The target was flagellin from Clostridium.

Target sequence: MSKRDIRYKINQYTSAVGRINSAVSDIDSSNNYNLYKARDGVGNSIGGKAGLNIYNNISNLISSSNSLRSGLGSSSRNINNEIWSLEYEYDNEAE

Starting minibinder sequence: MSKEEVKEIIEEIKEEAKEEVKEVDPDVEDVDVDSSVDGDEASLSIKVKKDGEEISTPEVTIPVENLEIEGEAAILLMVAKVILANS

Here is the predicted structure of the unmutated complex.
């Protein structure tokens, strides 16, 4: 793989990591925060089976959002490791 | 959200994911995105063909209700899985 091809991959992977980290931040600060507030609001306001059903549905959305966030975080770290490997290859490649 | 709206959002996600995969790896020969909806959940995966070999990524599952808000994040996760599978 040429230095040009390695540099292109480094650039694309670096851009992907930045977008992933931004998506993780958005999940933490907007989606999860608002879902937790909605769930707690239901728990305080609506009783009985209807309230429990709504509470559990919101809990499932939170659980799925956290799983997505966790996958993104893990992928970001692994792609960073690949970027380090590509940087090393770039420094040692002739052309 | 209606079934029609879900289908439209899923098709947009599929097309954007294909474009992003081709951008991160221009050497891919073909990109297919498989999707299904089962009750309240959408599942998506990417198949990439490169050098005559086909690689399938694990499925990303997201509640239908989260598609509008988390579609971009799901795309990024799918693309990340392709990057890591080809590394």
């Amino acid at each position: 793989m040429s230095k040009r091809d390695i540099r292109y991959k480094i650039n694309q992977y670096t851009s992907a990591v930045g977008r992933i980290n931004s998506a993780v931040s958005d999940i933490d600060s907007s989606n999860n925060y608002n879902l937790y507030k909605a769930r707690d609001g239901v728990g305080n306001s609506i009783g009985g089976k209807a309230g429990l059903n709504i509470y559990n549905n919101i809990s499932n959305l939170i659980s799925s959002s956290n799983s997505l966030r966790s996958g993104l975080g893990s992928s970001s770290r692994n792609i960073n490791n690949e970027i380090w490997s590509l940087e090393y290859e770039y420094d040692n490649e002739a052309e | 959200m209606s079934k029609e709206e879900v289908k439209e959002i899923i098709e947009e996600i599929k097309e954007e994911a294909k474009e992003e995969v081709k951008e991160v790896d221009p050497d891919v020969e073909d990109v297919d995105v498989d999707s299904s909806v089962d009750g309240d959940e959408a599942s998506l995966s990417i198949k990439v063909k490169k050098d005559g070999e086909e690689i399938s990524t694990p499925e990303v599952t997201i509640p239908v209700e989260n598609l509008e808000i988390e579609g971009e994040a799901a795309i990024l996760l799918m693309v990340a899985k392709v990057i890591l599978a080809n590394s």

All structures and binding effects here are computed estimates that only experiments could confirm.

The first mutant, E23V+I62V, had much lower predicted affinity than the starting design. Binder position 23, in helix 1, kept its backbone hydrogen bond to target Y8, while position 62, in strand 4, lost its marginal contact with target S64 and L68. These small changes did not explain so large a drop. The starting design remained the current lead.

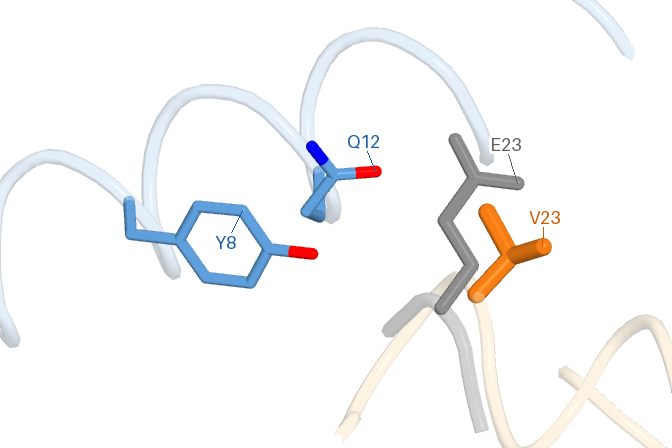
E23V beside target Y8 and Q12, with the old side chain in gray, the new one in orange and target residues in blue. Throughout, dashed lines are the polar contacts of just the one model drawn; a bond that most other predictions lack is treated as absent in the text.

L77E+I83E was computed to be strongly unfavorable. Both sites lay in binder helix 2, where L77 had rested against target L68, G71 and L72, and I83 against target Y13 and I79. The mutant could not be placed reliably on the target. Burying carboxylates in these largely nonpolar patches was probably costly, though neither edit was tested alone.

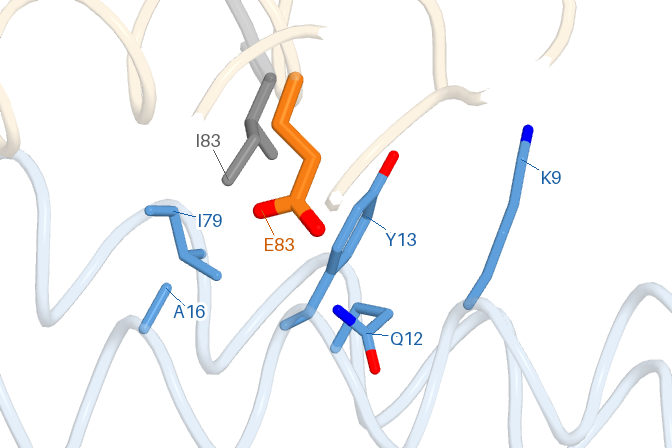
I83E laid onto the lead's pose, with target K9, Q12, Y13, A16 and I79.

With E20M+I83F, predicted affinity was far lower, and no dependable binding pose emerged. Methionine could not preserve the salt bridge from binder E20, in helix 1, to target R19. Phenylalanine kept position 83 hydrophobic but may have fitted poorly against target Y13 and I79.

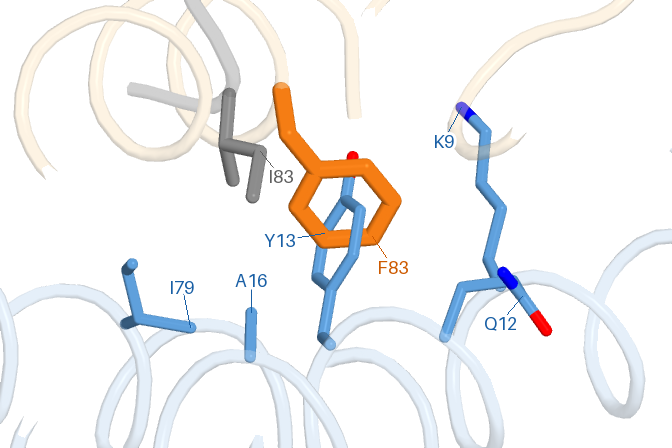
I83F superimposed on the lead's pose, near target Y13, A16 and I79.

E72V+A80G, both in helix 2, was computed to be highly unfavorable, leaving the bound arrangement uncertain. Binder E72 had formed another salt bridge with target R19, and A80 had grazed target I20, S75 and I79. Losing the charge pair, loosening the helix with glycine, or both could have been responsible.

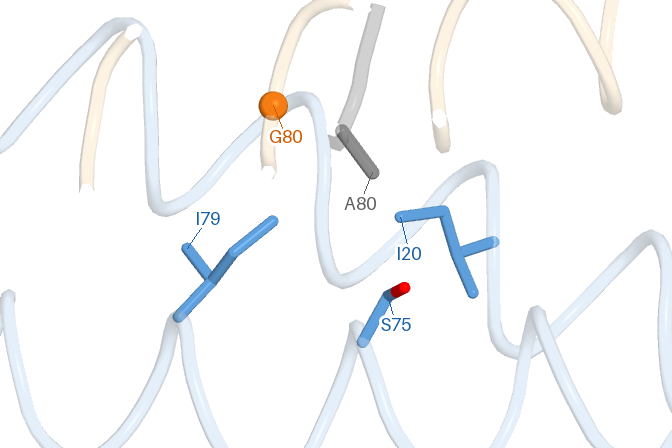
A80G laid onto the lead's pose, facing target I20, S75 and I79.

I62V+A74V gave higher predicted affinity and became the current lead. In helix 2, binder A74 had hardly reached target L68, whereas the larger valine packed against it. Binder V62 kept only a faint contact with target S64. Better hydrophobic coverage of L68 was a plausible source of the gain, although A74V was not isolated. The result also suggested that I62V alone had not caused the first mutant's decline.

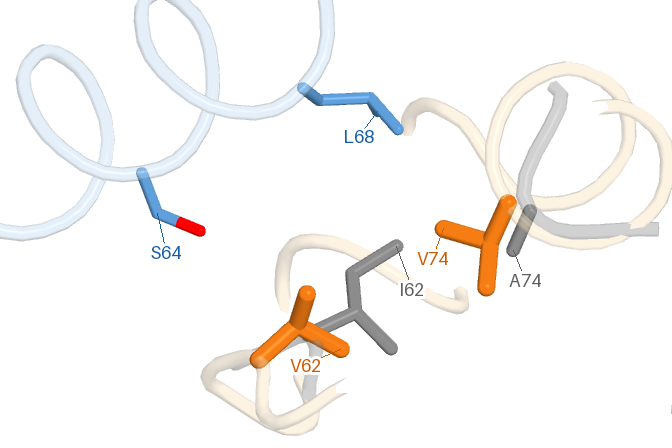
I62V and A74V with target S64 and L68.

Predicted affinity was essentially unchanged by E23Q+E70Q, which was not kept. In the current lead, binder E23 made backbone hydrogen bonds to target Y8 and Q12, and Q23 retained the one to Y8. In helix 2, binder Q70 preserved the hydrogen bond to target S65 and packing with L68, but lost contact with N31. Neither negative charge appeared essential.

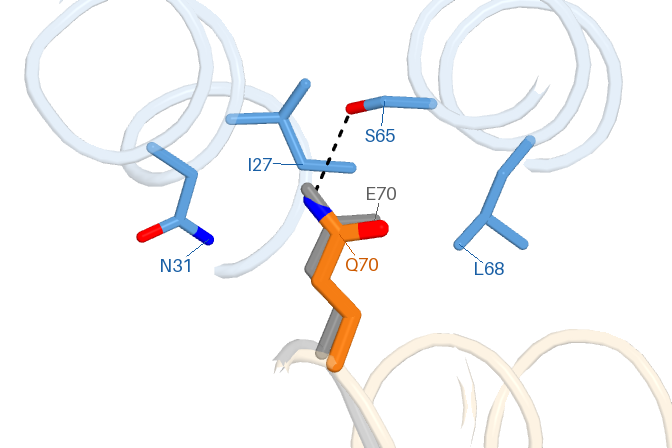
E70Q among target I27, N31, S65 and L68.

N66Y+E70Y was computed to be about neutral, so the current lead stood. Binder N66, in helix 2, had hydrogen-bonded to the backbone of target L61. Tyrosine kept that bond, added one to the S65 backbone and lay against target L61, S64 and S65. Binder Y70 reached target I27 and hydrogen-bonded to N31 in place of S65. These gains may have been offset as binder E65 lost target L61, and binder A73 and V74 lost target L68.

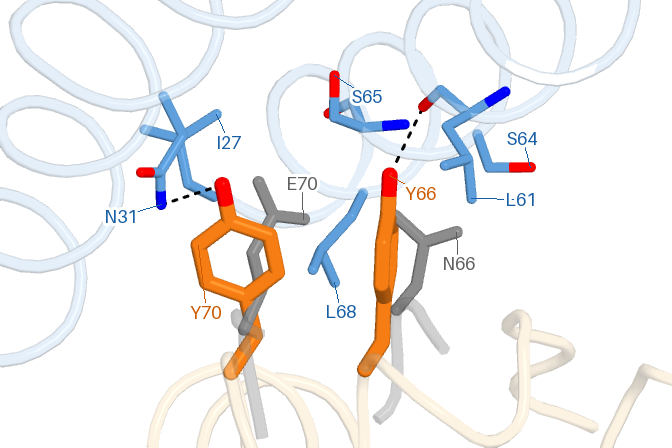
N66Y and E70Y with target I27, N31, L61, S64, S65 and L68.

The mutant N66L+L77F was computed to be favorable, and both edits were carried into the current lead. Binder L66 traded the hydrogen bond to target L61 for packing against target S64 and S65. Binder F77 met the same target residues as leucine had, L68, G71 and L72, perhaps filling more of the space left by glycine's lack of a side chain. Binder E70 also gained target I27, while both it and V74 lost packing with target L68. The two edits' contributions could not be separated.

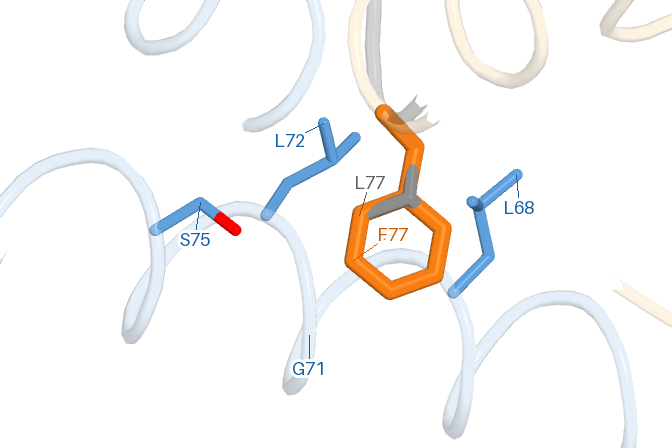
L77F against target L68, G71, L72 and S75.

For E70I+I83Y, predicted affinity fell far below that of the new lead, and the pose was unresolved. Isoleucine could not supply the side-chain hydrogen bond that binder E70 had made to target S65. Tyrosine at 83, like phenylalanine earlier, may have been a poor shape for the site at target Y13 and I79.

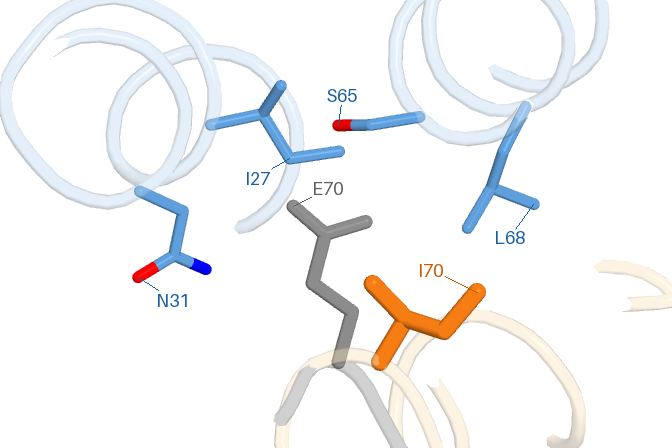
E70I overlaid on the lead's pose, with target I27, N31, S65 and L68.

E20R+E65R made little difference to predicted affinity and was set aside. Binder R20 replaced the salt bridge to target R19 with a nearby like charge, while R65, in helix 2, leaned on target L61 as glutamate had. The salt bridge from position 20 therefore seemed dispensable, unless E65R compensated for its loss.

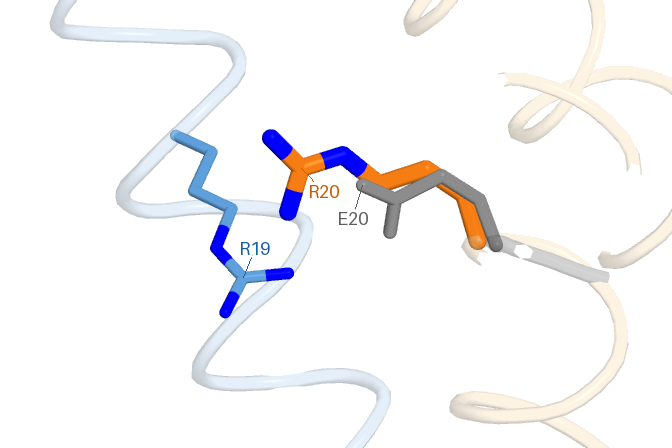
E20R next to target R19.

L44M+E70L was computed to be roughly level with the current lead, which was retained. Binder position 44, in strand 2, had no stable target contact with either side chain. Binder L70 gave up target N31 and S65 for nonpolar packing with I27 and L68, possibly an even trade. Meanwhile binder L66 shifted from target S64 and S65 to L61, binder E65 left L61, and binder K81 gained a hydrogen bond to target S75.

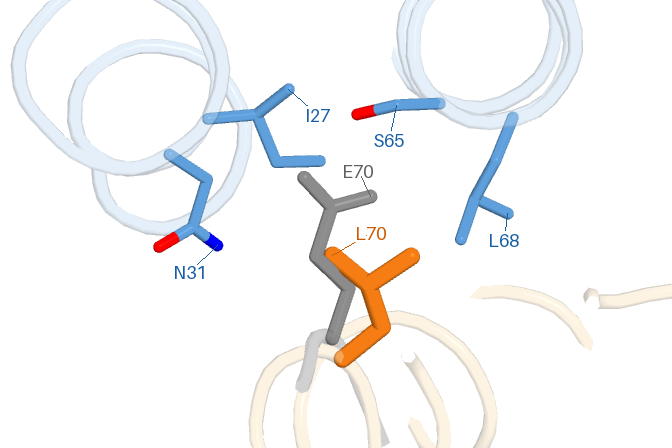
E70L with target I27, N31, S65 and L68.

P63V+E70D lowered predicted affinity sharply and yielded no trustworthy pose. Binder P63, in strand 4, had sat against target L61 and S64, and its rigid ring may have set the local backbone shape. Aspartate kept the charge at binder position 70 but was perhaps too short to reach target I27 and S65.

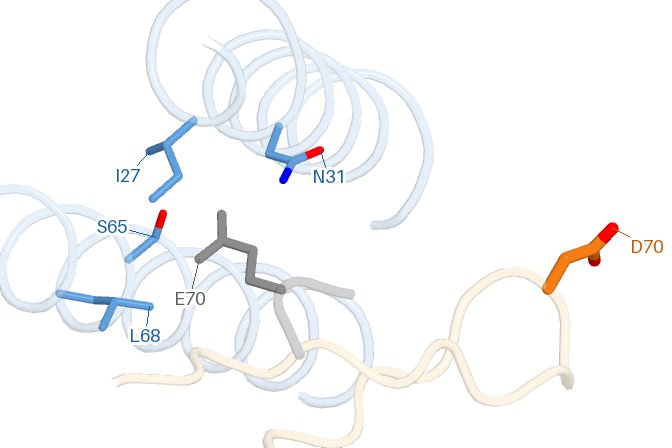
E70D placed on the lead's pose, near target I27, N31, S65 and L68.

A73L+I83L was computed to be very unfavorable. In helix 2, binder A73 had contacted only target L68, whereas leucine also reached target A23, V24, I27, R69 and L72. Binder L83 gained a backbone hydrogen bond to target Y13 but lost I79. Binder I69 added a backbone bond to target N31, yet binder E23 and P26 both lost target Y8. Extra bulk at 73 may have tilted the binder, gaining local contacts at the expense of distant ones.

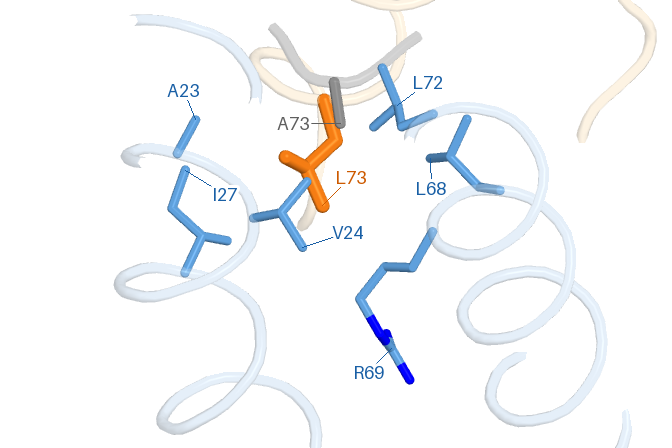
A73L among target A23, V24, I27, L68, R69 and L72.

Predicted affinity was lower for L66V+V74F. Binder L66 had packed against target S64 and S65, but the shorter valine only brushed target L61, S64 and L68. Binder F74, despite its size, stayed at the fringe of target L68. The mutant seemed to give up packing at one site without recovering it at the other.

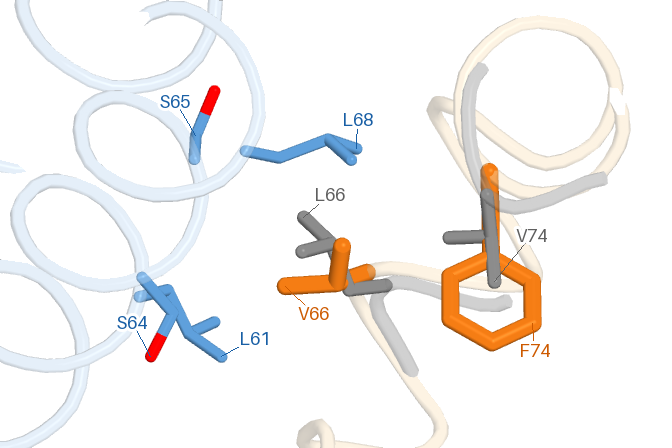
L66V and V74F with target L61, S64, S65 and L68.

E65K+L66Y came out much lower in predicted affinity. Binder K65 still touched target L61, and Y66 contacted target L61, S65 and L68, hydrogen-bonding to S65. However, binder E70 lost its own bond to that serine and its packing with target I27. Tyrosine may have displaced neighboring contacts, as it seemed to in the neutral N66Y+E70Y mutant, although the charge reversal at binder position 65 could also have mattered.

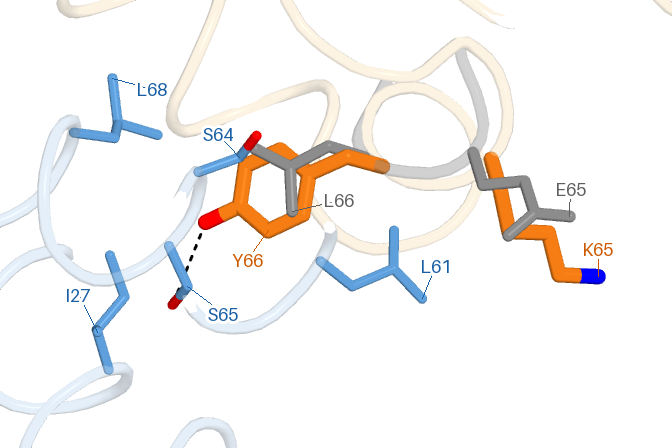
E65K and L66Y beside target I27, L61, S64, S65 and L68.

The pair E70D+V74T was computed to be markedly unfavorable. Binder D70 hydrogen-bonded to target N31 but no longer reached I27 or S65, consistent with aspartate being too short. Binder T74 remained in slight contact with target L68, where its hydroxyl may have suited the nonpolar surroundings less well than valine's methyl group.

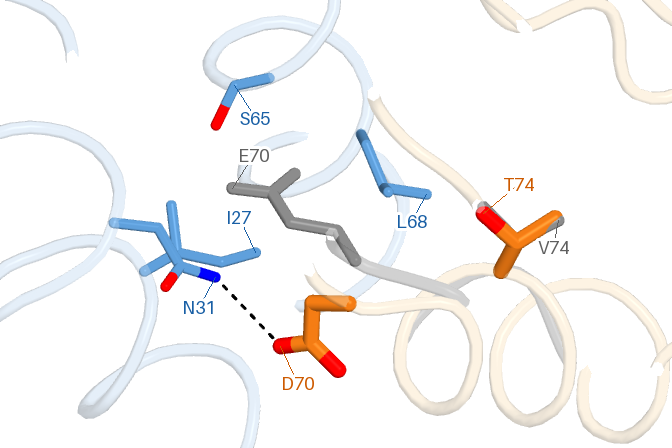
E70D and V74T near target I27, N31, S65 and L68.

P26L+A73V brought a large drop in predicted affinity. At loop position 26 of the binder, leucine lay against target Y8 as proline had. Binder V73 added target I27 and L72 to its L68 contact, but neighboring E72 lost its salt bridge to target R19. Enlarging position 73 may again have disturbed how the helix sat, though a more flexible loop was also a possible cause.

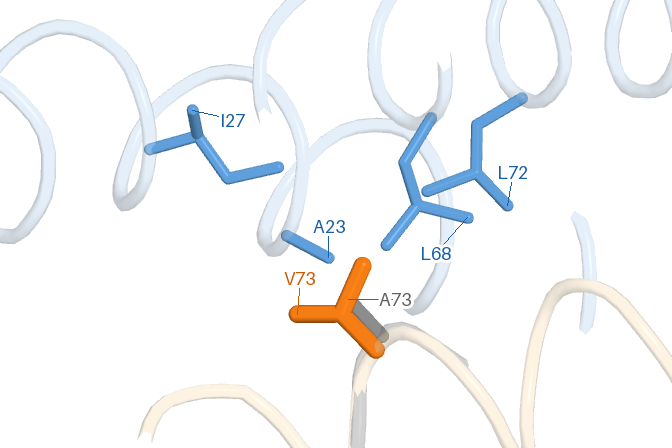
A73V facing target A23, I27, L68 and L72.

With E70L+F77Y, predicted affinity stayed about the same, and the edits were not adopted. Binder L70 again exchanged target N31 and S65 for L68 while keeping I27, with the same shifts at binder L66 and K81 as in L44M+E70L. Binder Y77 held target L68 and G71 but lost L72, suggesting that the site tolerated an added hydroxyl without benefiting from it.

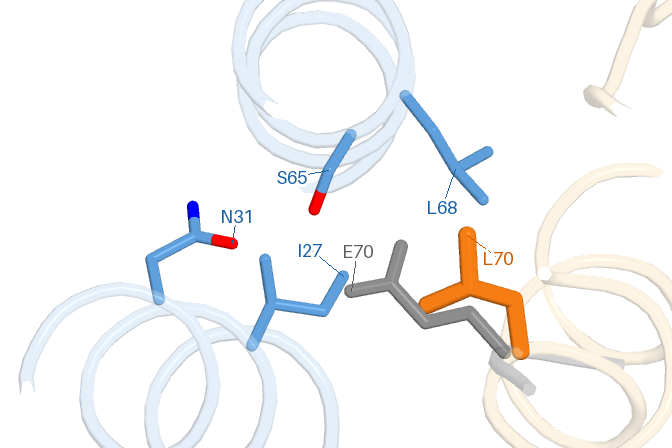
E70L alongside target I27, N31, S65 and L68.

E70H+A80L was computed to be strongly unfavorable. Binder H70 kept only target I27, while L80 pressed against target I20, S75 and I79, which alanine had scarcely touched. Binder L66 and I69 gained target L61, and binder V74 gained target L68. However, the links from binder E23, E72 and I83 to target Y8, R19 and I79, respectively, disappeared. The larger residue at 80 may have wedged that part of the interface apart.

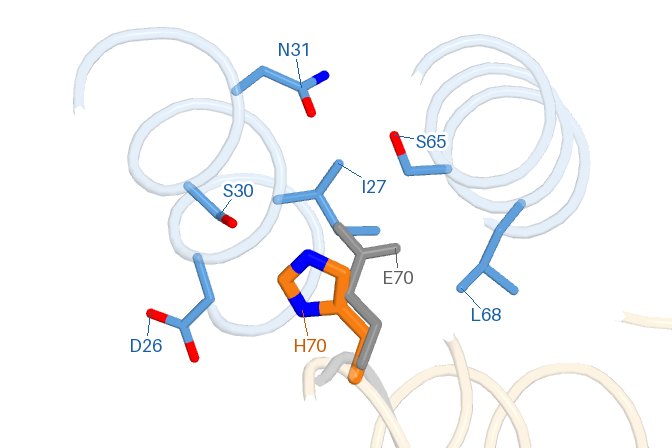
E70H with target D26, I27, S30, N31, S65 and L68.

The best design overall carried I62V+N66L+A74V+L77F. Its predicted affinity was much higher than that of the starting design, and its interface was modelled with confidence.

Final sequence: MSKEEVKEIIEEIKEEAKEEVKEVDPDVEDVDVDSSVDGDEASLSIKVKKDGEEISTPEVTVPVELLEIEGEAVILFMVAKVILANS

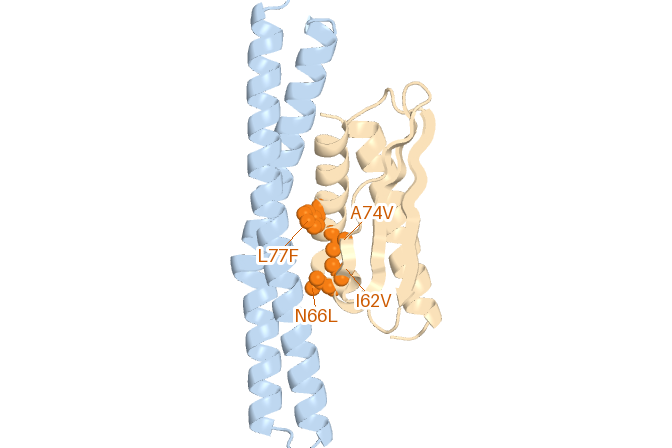
The final complex, with the target in pale blue, the binder in pale orange and side chains that differ from the start as orange spheres.

The predictions favored a binder whose helix 2 laid a closely fitted hydrophobic face along the target's helices. The preferred combination put binder F77 over target L68, G71 and L72, binder L66 against target S64 and S65, and valines at 62 and 74. Binder L76 covered target R19 and I20, and binder I83 and L84 gathered around target I79. Around this core, the best design kept binder P63 by target L61, binder E23 and P26 by target Y8, and the salt bridge from binder E72 to target R19.

Binder position 70 accepted glutamate, glutamine, leucine or tyrosine, so reach and shape seemed more important there than charge, and positions 20 and 65 tolerated arginine together. The predictions argued for keeping alanine at 73 and 80 and isoleucine at 83, and against aspartate, histidine or isoleucine at 70, although all of this evidence came from paired edits. Added bulk was best avoided wherever its new contacts came at the cost of established ones farther along the interface.